# Reading a nanobody interface on a cyanobacterial protein

The target is a restriction endonuclease domain-containing protein from Cyanobacteriota, and the sequence used here may be just one domain of it. The binding site combines a helical surface, where hydrophobic and acidic side chains sit together, with the start of the chain and a loop from farther along.

Target sequence: MLLTATDAGQIALEFLMVDWNISEYDREWFTIFNSRLIGECWYIVELGVAGFPDRWFIQVYDTGACDPDYTFISPIRGSDGYVDLIDLPQLVAEVLVSERNSR

The binder is a nanobody, a single antibody domain with three binding loops, CDR1, CDR2 and CDR3. Its residues are numbered sequentially, without an antibody numbering scheme.

Starting design: EVQLVESGGGLVQPGRSLTLSCAASGFTVSKYWVGWYRQAPGKQRELVAAIFGSFTYYADSVKGRFTISRDNAKNSIYLQMNSLRPEDTALYYCAKAASRSASLLYPDDAAYWGQGTQVTVSS

Computed backbone of the complex, before any changes:
């Protein structure tokens, strides 16, 4: 059973959506920026919200399992405020707030 | 307690269609990998189809003929089987992954199974 990089990207996105309880309507704000094979048996998937510098990096094994200890990276800290998030749907903005604050 | 109850199996002629149902309890189907496996006589159990959120997976042998779907309100999953062939004859099982981070794409990771429903495709 062989997963493609595209499959791994979609699996990582679904994992993040379930993890944050994101509705189908808000899911379209999230983008798969990259999915690449590392070594022989797992992928690193880069996710984010288009137009924002925030990124999730999620490891997906070739079995389809995800590592729940993903990495979140943003140049914007929680202490910098949230003016940049004002035009996002409330739940999407809340995800970014929560992730920026947990750094 | 996690329970998975399959139904809808039967005897059908080649080329016909059949819909399998799986009623789940003890967990929310939308939060886990769930899917269908089958085991034919003398063969190993194989994954037929799986769903996780909006992601779906199909074995090559059933692609284009079978469709997995989920009804979150009924906490149920379905397998629509079209253009059935004698090779589809098997005991079909509904399955759930062990955890939110596990999948069904590797059979050893499936933790919960139903009793199965028999599908027989024969003239």
């Amino acid at each position: 059973m062989l997963l493609t990089a595209t499959d791994a990207g979609q699996i990582a996105l679904e994992f993040l959506m379930v993890d944050w309880n994101i509705s189908e309507y808000d899911r379209e704000w999230f983008t798969i920026f990259n999915s690449r094979l590392i070594g022989e048996c797992w992928y690193i998937v880069e996710l984010g919200v288009a137009g924002f510098p925030d990124r999730w990096f999620i490891q997906v094994y070739d079995t389809g399992a995800c590592d729940p200890d993903y990495t979140f990276i943003s140049p914007i800290r929680g202490s910098d405020g949230y003016v940049d998030l004002i035009d996002l749907p409330q739940l999407v903005a809340e995800v970014l707030v929560s992730e920026r604050n947990s750094r | 307690e996690v329970q998975l109850v399959e139904s809808g199996g039967g005897l059908v002629q080649p080329g016909r269609s059949l819909t399998l149902s799986c009623a789940a309890s003890g967990f929310t189907v939308s939060k886990y990998w769930v899917g269908w496996y089958r085991q034919a006589p003398g063969k190993q159990r194989e994954l037929v189809a799986a769903i996780f959120g909006s992601f779906t997976y199909y074995a090559d042998s059933v692609k284009g003929r079978f469709t997995i779907s989920r009804d979150n309100a009924k906490n149920s999953i379905y397998l629509q089987m079209n253009s059935l062939r004698p090779e589809d004859t098997a005991l079909y099982y509904c399955a759930k992954a062990a955890s939110r981070s596990a999948s069904l794409l590797y059979p050893d990771d499936a933790a919960y199974w139903g009793q199965g429903t028999q599908v027989t495709v024969s003239s």

Every structure and outcome here is a computed prediction, and none has been tested experimentally. Each variant is made from the best design so far and compared with it.

At the outset, the binder's K31, W33, F52, S54 and F55, from CDR1 and CDR2, meet the target's helix between D7 and V18. In CDR3, S101, S103, L105 and Y106 meet the target's loop between T63 and P68.

## CDR3 and the aromatic side chains of CDR2

When introduced into CDR3, D109A is predicted to improve binding to the target. Neither the aspartate nor the alanine makes a steady target contact at this stage, and the binder's L105 loses its contact with the target's L3, so the contacts do not explain the gain. A109 is carried forward.

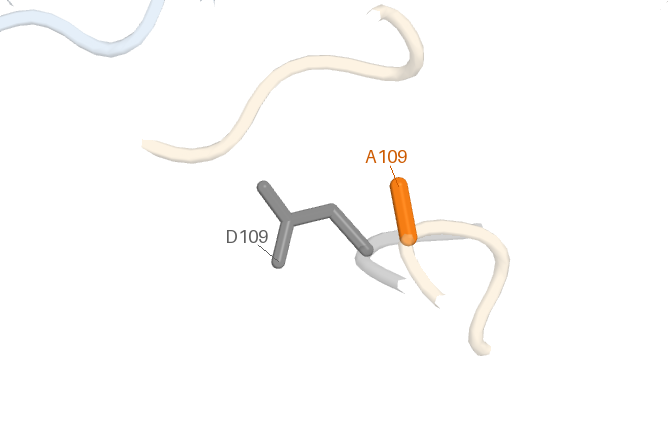
D109A, with the old side chain in gray and the new one in orange; target residues, blue in the close-ups, are too distant to appear here. Each close-up shows one of several predicted models, with close polar atoms joined by dashes; the discussion ignores those that don't recur across predictions.

Under Y57R in CDR2 together with S101M, L105I and Y106R in CDR3, predicted affinity moves sharply downward. Beforehand, the binder's S101 forms a backbone hydrogen bond with the target's C66 and rests against its P68, while the binder's L105 and Y106 lie against the target's T63. Y57 has no lasting contact. Afterward, the nanobody cannot be placed reliably on the target. Disrupted packing along the loop is a plausible cause, but no single substitution can be blamed, and none is kept.

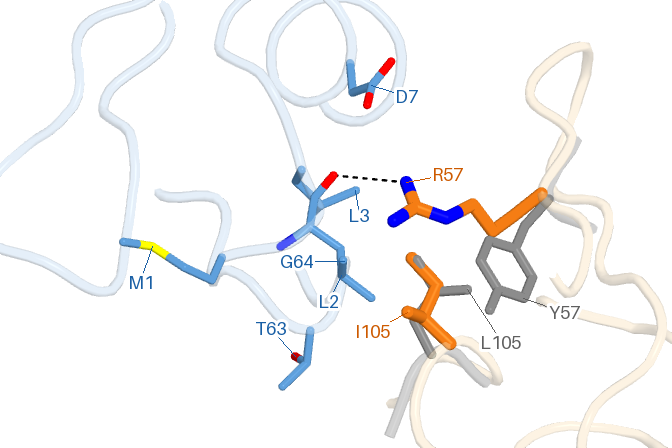
L105I and Y57R, with the target's M1, L2, L3, D7, T63 and G64.

The variant combining F55M, S101L and L105T may well bind far less tightly than the best design so far, according to the model. The binder's F55 normally covers D7 and I11 on the target's helix, while the other two positions meet the loop. Both parts of the site are therefore altered at once, and no dependable binding arrangement emerges. The set is dropped.

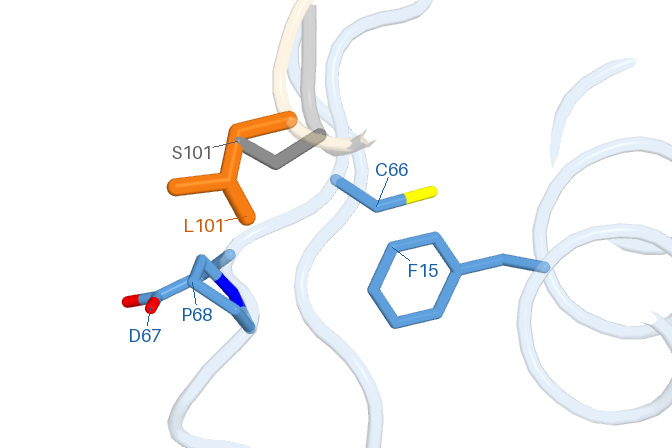
S101L overlaid on the earlier design's pose, with the target's F15, C66, D67 and P68.

The predicted outcome of F55S alone is a large loss of binding. Serine is small and polar, and probably cannot replace the broad surface that phenylalanine lays against the target's D7 and I11. The variant's position on the target is too uncertain to show new contacts, but this time the loss traces to one residue. F55 stays.

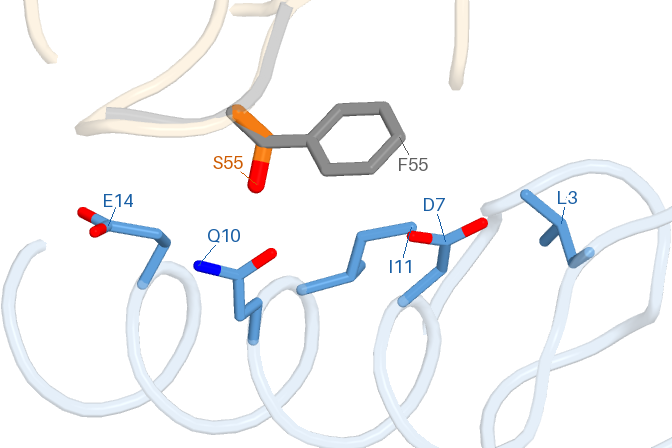
F55S overlaid on the earlier design's pose, with the target's L3, D7, Q10, I11 and E14.

Assuming the binder acquires S99D in CDR3, the complex is expected to be more stable. Neither side chain touches the target consistently, so the contacts offer no reason, though an effect on the shape of CDR3 is possible. D109A removes a negative charge and S99D adds one, so net charge alone cannot explain both gains. D99 joins A109 in the best design so far.

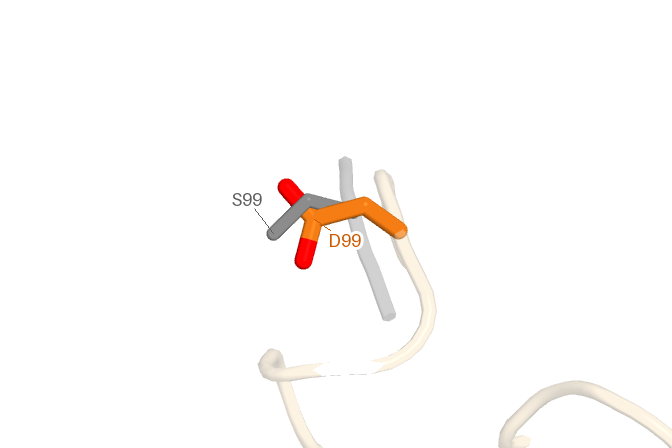
S99D, with no target residue near enough to be drawn.

## Along the target's helix

Introducing F52K into CDR2 is predicted to impair binding severely. The phenylalanine sits against the target's E14, F15 and V18, and with lysine the model finds no convincing complex. A positive charge might look like a good partner for the target's E14, but the other two neighbors are hydrophobic and probably need the ring to cover them. F52 is retained.

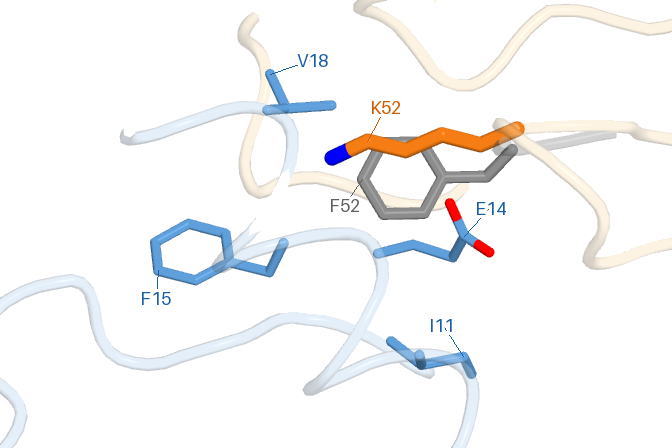
F52K overlaid on the earlier design's pose, with the target's I11, E14, F15 and V18.

Under G53S, S54T and F55R in CDR2, plus S101G in CDR3, computed affinity falls steeply. In the best design so far, the binder's G53 grazes the target's E14 and S54 hydrogen bonds to it, while F55 and S101 hold their places on helix and loop. The variant has no reliable placement. Losing the ring at 55 could be enough, judging by F55S, although removing one glycine and adding another may also change how the binding loops bend. All four are discarded.

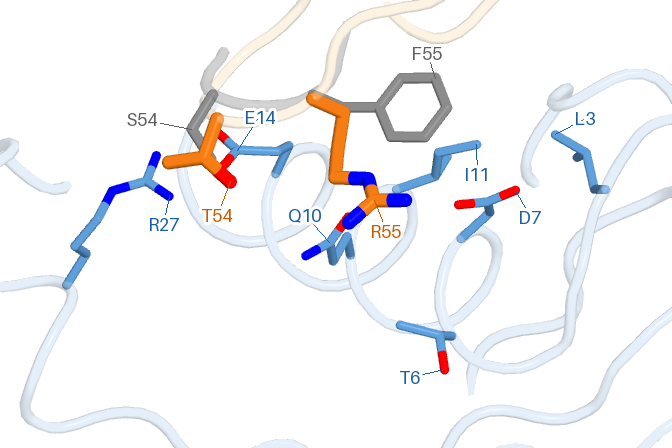
F55R and S54T overlaid on the earlier design's pose, with target residues including D7, Q10, I11, E14 and R27.

The CDR3 variant with R100G, S101A and Y106G is predicted to bind much less tightly than the best design so far. It removes the arginine that forms a salt bridge with the target's D19, trims the serine beside the target's P68 and deletes the ring that lies on the target's T63. No trustworthy complex remains to inspect. Lost contacts and a floppier CDR3 could both contribute, and the set is left behind.

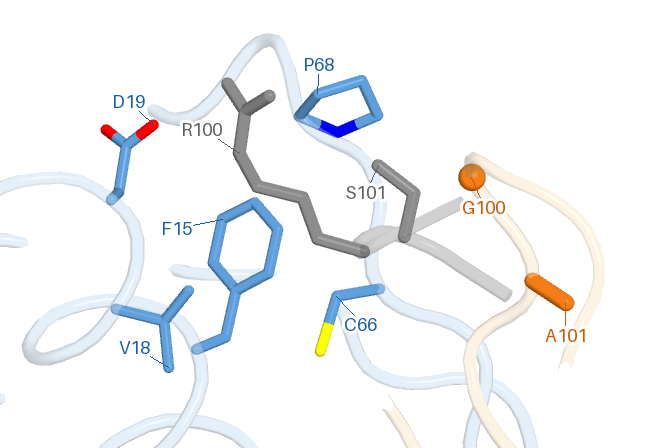
S101A and R100G overlaid on the earlier design's pose, with the target's F15, V18, D19, C66 and P68.

The modelled outcome of S54T by itself is no real change in binding. Threonine retains a hydroxyl and preserves both the backbone and side-chain hydrogen bonds to the target's E14. It also presses against that glutamate and bonds to the target's R27, a reminder that extra contacts need not bring a gain. S54T now looks an unlikely sole cause of the earlier four-substitution loss. The design keeps S54.

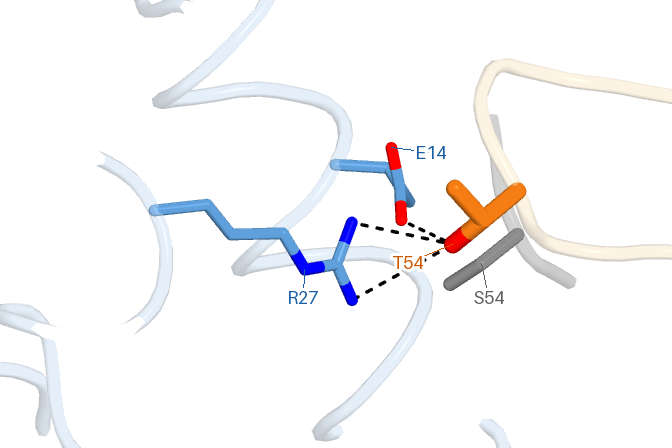
S54T, with the target's E14 and R27.

## Where helix and loop meet

If the binder acquires S103G in CDR3, the complex is predicted to be more stable. Serine hydrogen bonds to the backbone of the target's T63 and lies against its G64, whereas glycine only brushes the target's T63, G64 and A65. New contacts appear nearby, however. The binder's W33 now packs against the target's G64 and bonds to its backbone, and the binder's L104 pairs backbone to backbone with the target's T63. Removing the side chain seems to let these neighbors settle onto the loop. G103 is carried forward.

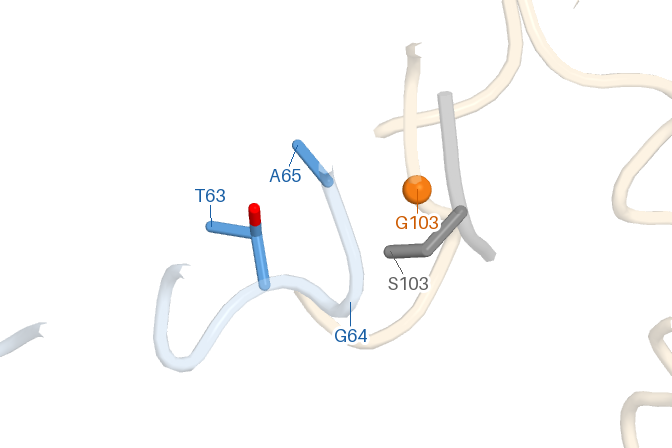
S103G, with the target's T63, G64 and A65.

When introduced together, S54N, F55Y and R100Y are predicted to improve binding. N54 keeps the backbone hydrogen bond to the target's E14 but trades the side-chain bond for packing. Y55 covers the target's D7, Q10 and I11, just as phenylalanine does. Y100 replaces the salt bridge to the target's D19 with a hydrogen bond and lies across the target's F15, V18 and D19. The binder's S101 also gains contact with that F15.

Tyrosine at 100 is an appealing explanation, with a ring for the hydrophobic patch and a hydroxyl for the acid beside it, but no variant isolates it. All three substitutions enter the best design so far.

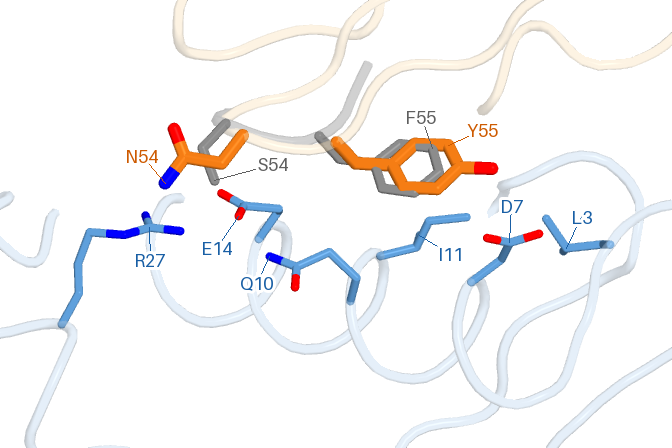
F55Y and S54N, with the target's L3, D7, Q10, I11, E14 and R27.

Under N54S, Y55F, L104V and D108E, predicted affinity moves upward. The first two restore the starting CDR2: the S54 side chain hydrogen bonds to the target's E14 and R27, and F55 covers the same patch as the tyrosine. In CDR3, V104 keeps the backbone bond to the target's T63, and position 108 has no steady contact before or after. Elsewhere, the binder's Y57 and Y106 both gain contact with the target's L2, and Y57 also reaches the target's L3. The credit cannot be divided among the four, and all are kept.

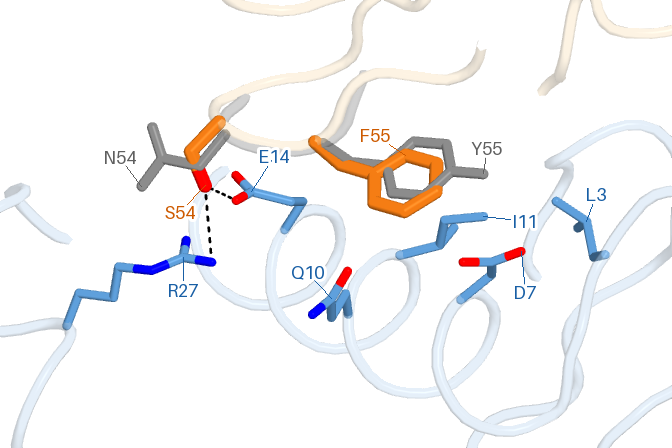
Y55F and N54S, with the target's L3, D7, Q10, I11, E14 and R27.

## CDR1, CDR3 and the target's loop

The variant carrying W33F, S101D and Y106N is expected to bind far less tightly than the best design so far. F33 still touches the target's I11 but loses both contacts with its G64; phenylalanine is smaller than tryptophan and lacks the ring NH that can donate a hydrogen bond. D101 keeps the backbone bond to the target's C66 but leaves its P68. N106 gives up the tyrosine's packing on the target's L2, D62 and T63, along with a hydrogen bond to that aspartate.

The whole nanobody also shifts, and its Y57 and A109 lose their respective contacts with the target's L2 and T63. The loss probably reflects a looser hold on the loop, and the variant is set aside.

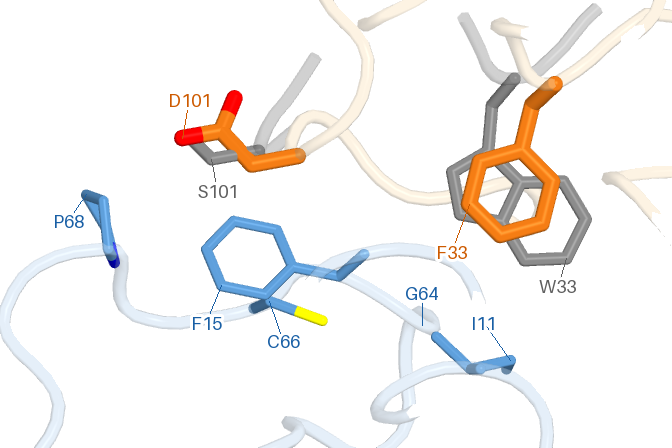
S101D and W33F, with the target's I11, F15, G64, C66 and P68.

The computed outcome of K31W, W33S and S101M is a large loss of binding. K31 only skims the target's V18 and N21, but W33 and S101 each span helix and loop. Serine at 33 is probably too short to do so, and methionine at 101 may crowd its surroundings. With no credible structure for the complex, these remain inferences. None of the three is adopted.

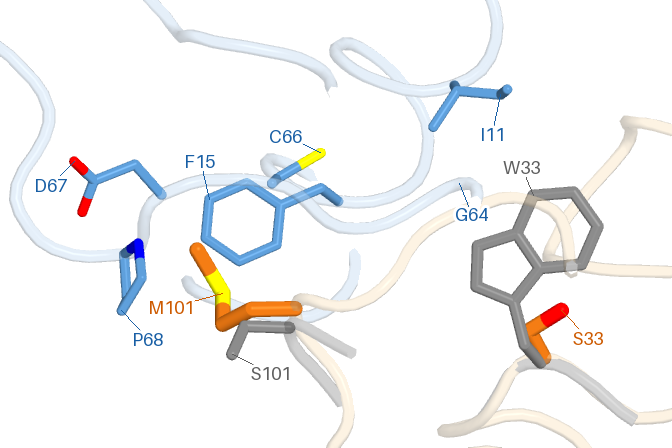
S101M and W33S overlaid on the earlier design's pose, with target residues including I11, F15, G64, C66 and P68.

Assuming the binder acquires K31Y, F52W and S101Y, the modelled complex is much less stable. Y31 makes only glancing contact with the target's V18. W52 keeps the target's E14 and F15 but exchanges its V18 for I11, and Y101 preserves the serine's contacts. The binder's L105 gains contact with the target's G64, while its S54 loses the bond to the target's R27. Three bulkier side chains may strain the fit, but these modest changes do not fully explain so large a loss. The best design so far stands.

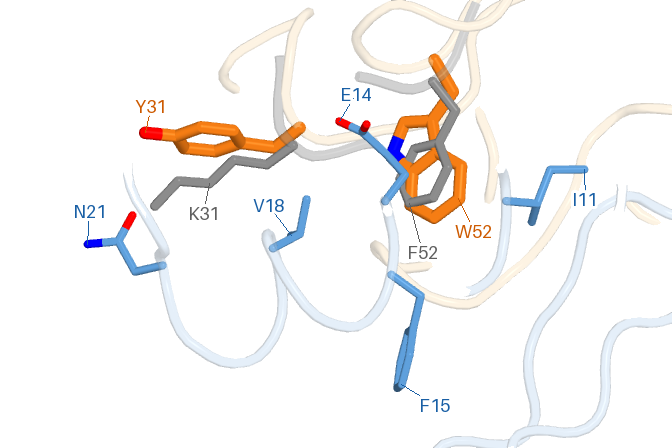
F52W and K31Y, with the target's I11, E14, F15, V18 and N21.

When introduced alone into CDR3, L105T is predicted to impair binding greatly. Leucine rests on the target's L3 and T63 and pairs with the latter's backbone. Threonine still touches and bonds to the target's T63, but meets its M1 in place of L3. Nearby, the binder's V104 and A109 lose their contacts with that T63, and its Y106 loses the hydrogen bond to the target's D62. Leucine therefore appears to help seat this whole stretch of CDR3, and it stays.

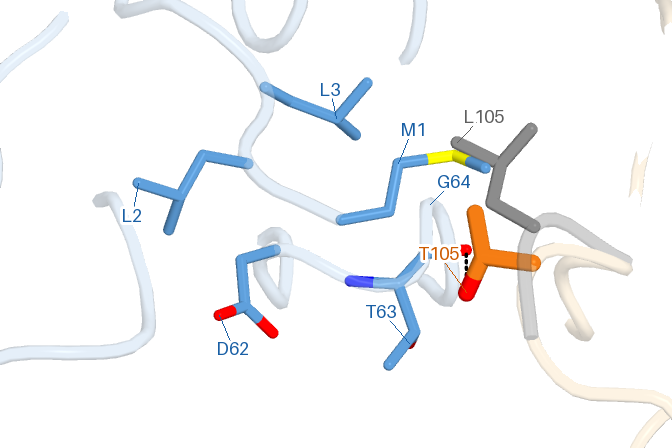
L105T, with the target's M1, L2, L3, D62, T63 and G64.

## The interface as a whole

The best design overall is the variant made with N54S, Y55F, L104V and D108E, and it is predicted to bind far better than the start. Its net differences from the start all lie in CDR3: S99D, R100Y, S103G, L104V, D108E and D109A.

Final design: EVQLVESGGGLVQPGRSLTLSCAASGFTVSKYWVGWYRQAPGKQRELVAAIFGSFTYYADSVKGRFTISRDNAKNSIYLQMNSLRPEDTALYYCAKAADYSAGVLYPEAAAYWGQGTQVTVSS

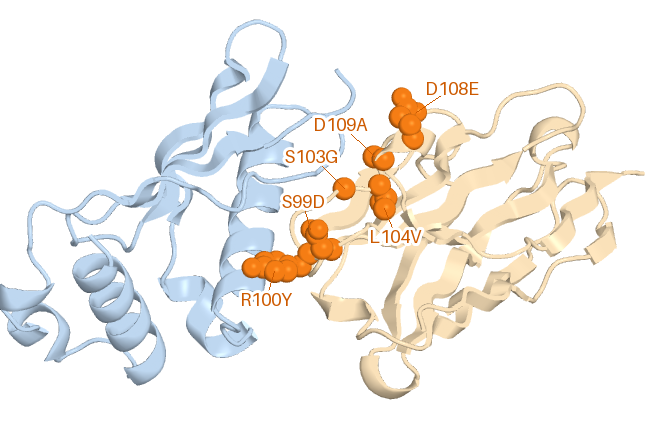
The final complex, with the target in pale blue, the binder in pale orange and the side chains that differ from the start as orange spheres.

Against the target's helix, the predictions favor aromatic rings with polar groups alongside. That means phenylalanine at binder position 52, phenylalanine or tyrosine at 55, and a small polar residue such as serine or threonine at 54, facing the target's E14. Tyrosine at 100 suits the target's F15, V18 and D19, though its support comes from a combined variant.

Against the target's loop, they favor backbone pairing, with glycine at binder position 103 and leucine at 105. The binder's W33 and S101 link helix to loop, and its Y106 links the loop to the start of the target chain. All three look worth keeping, although each is changed only alongside other residues. Aspartate at 99 and alanine at 109 are also favored, for reasons the contacts leave open.

The clearest things to avoid, by these predictions, are charged or small polar replacements for the binder's hydrophobic anchors: lysine at 52, serine at 55 and threonine at 105.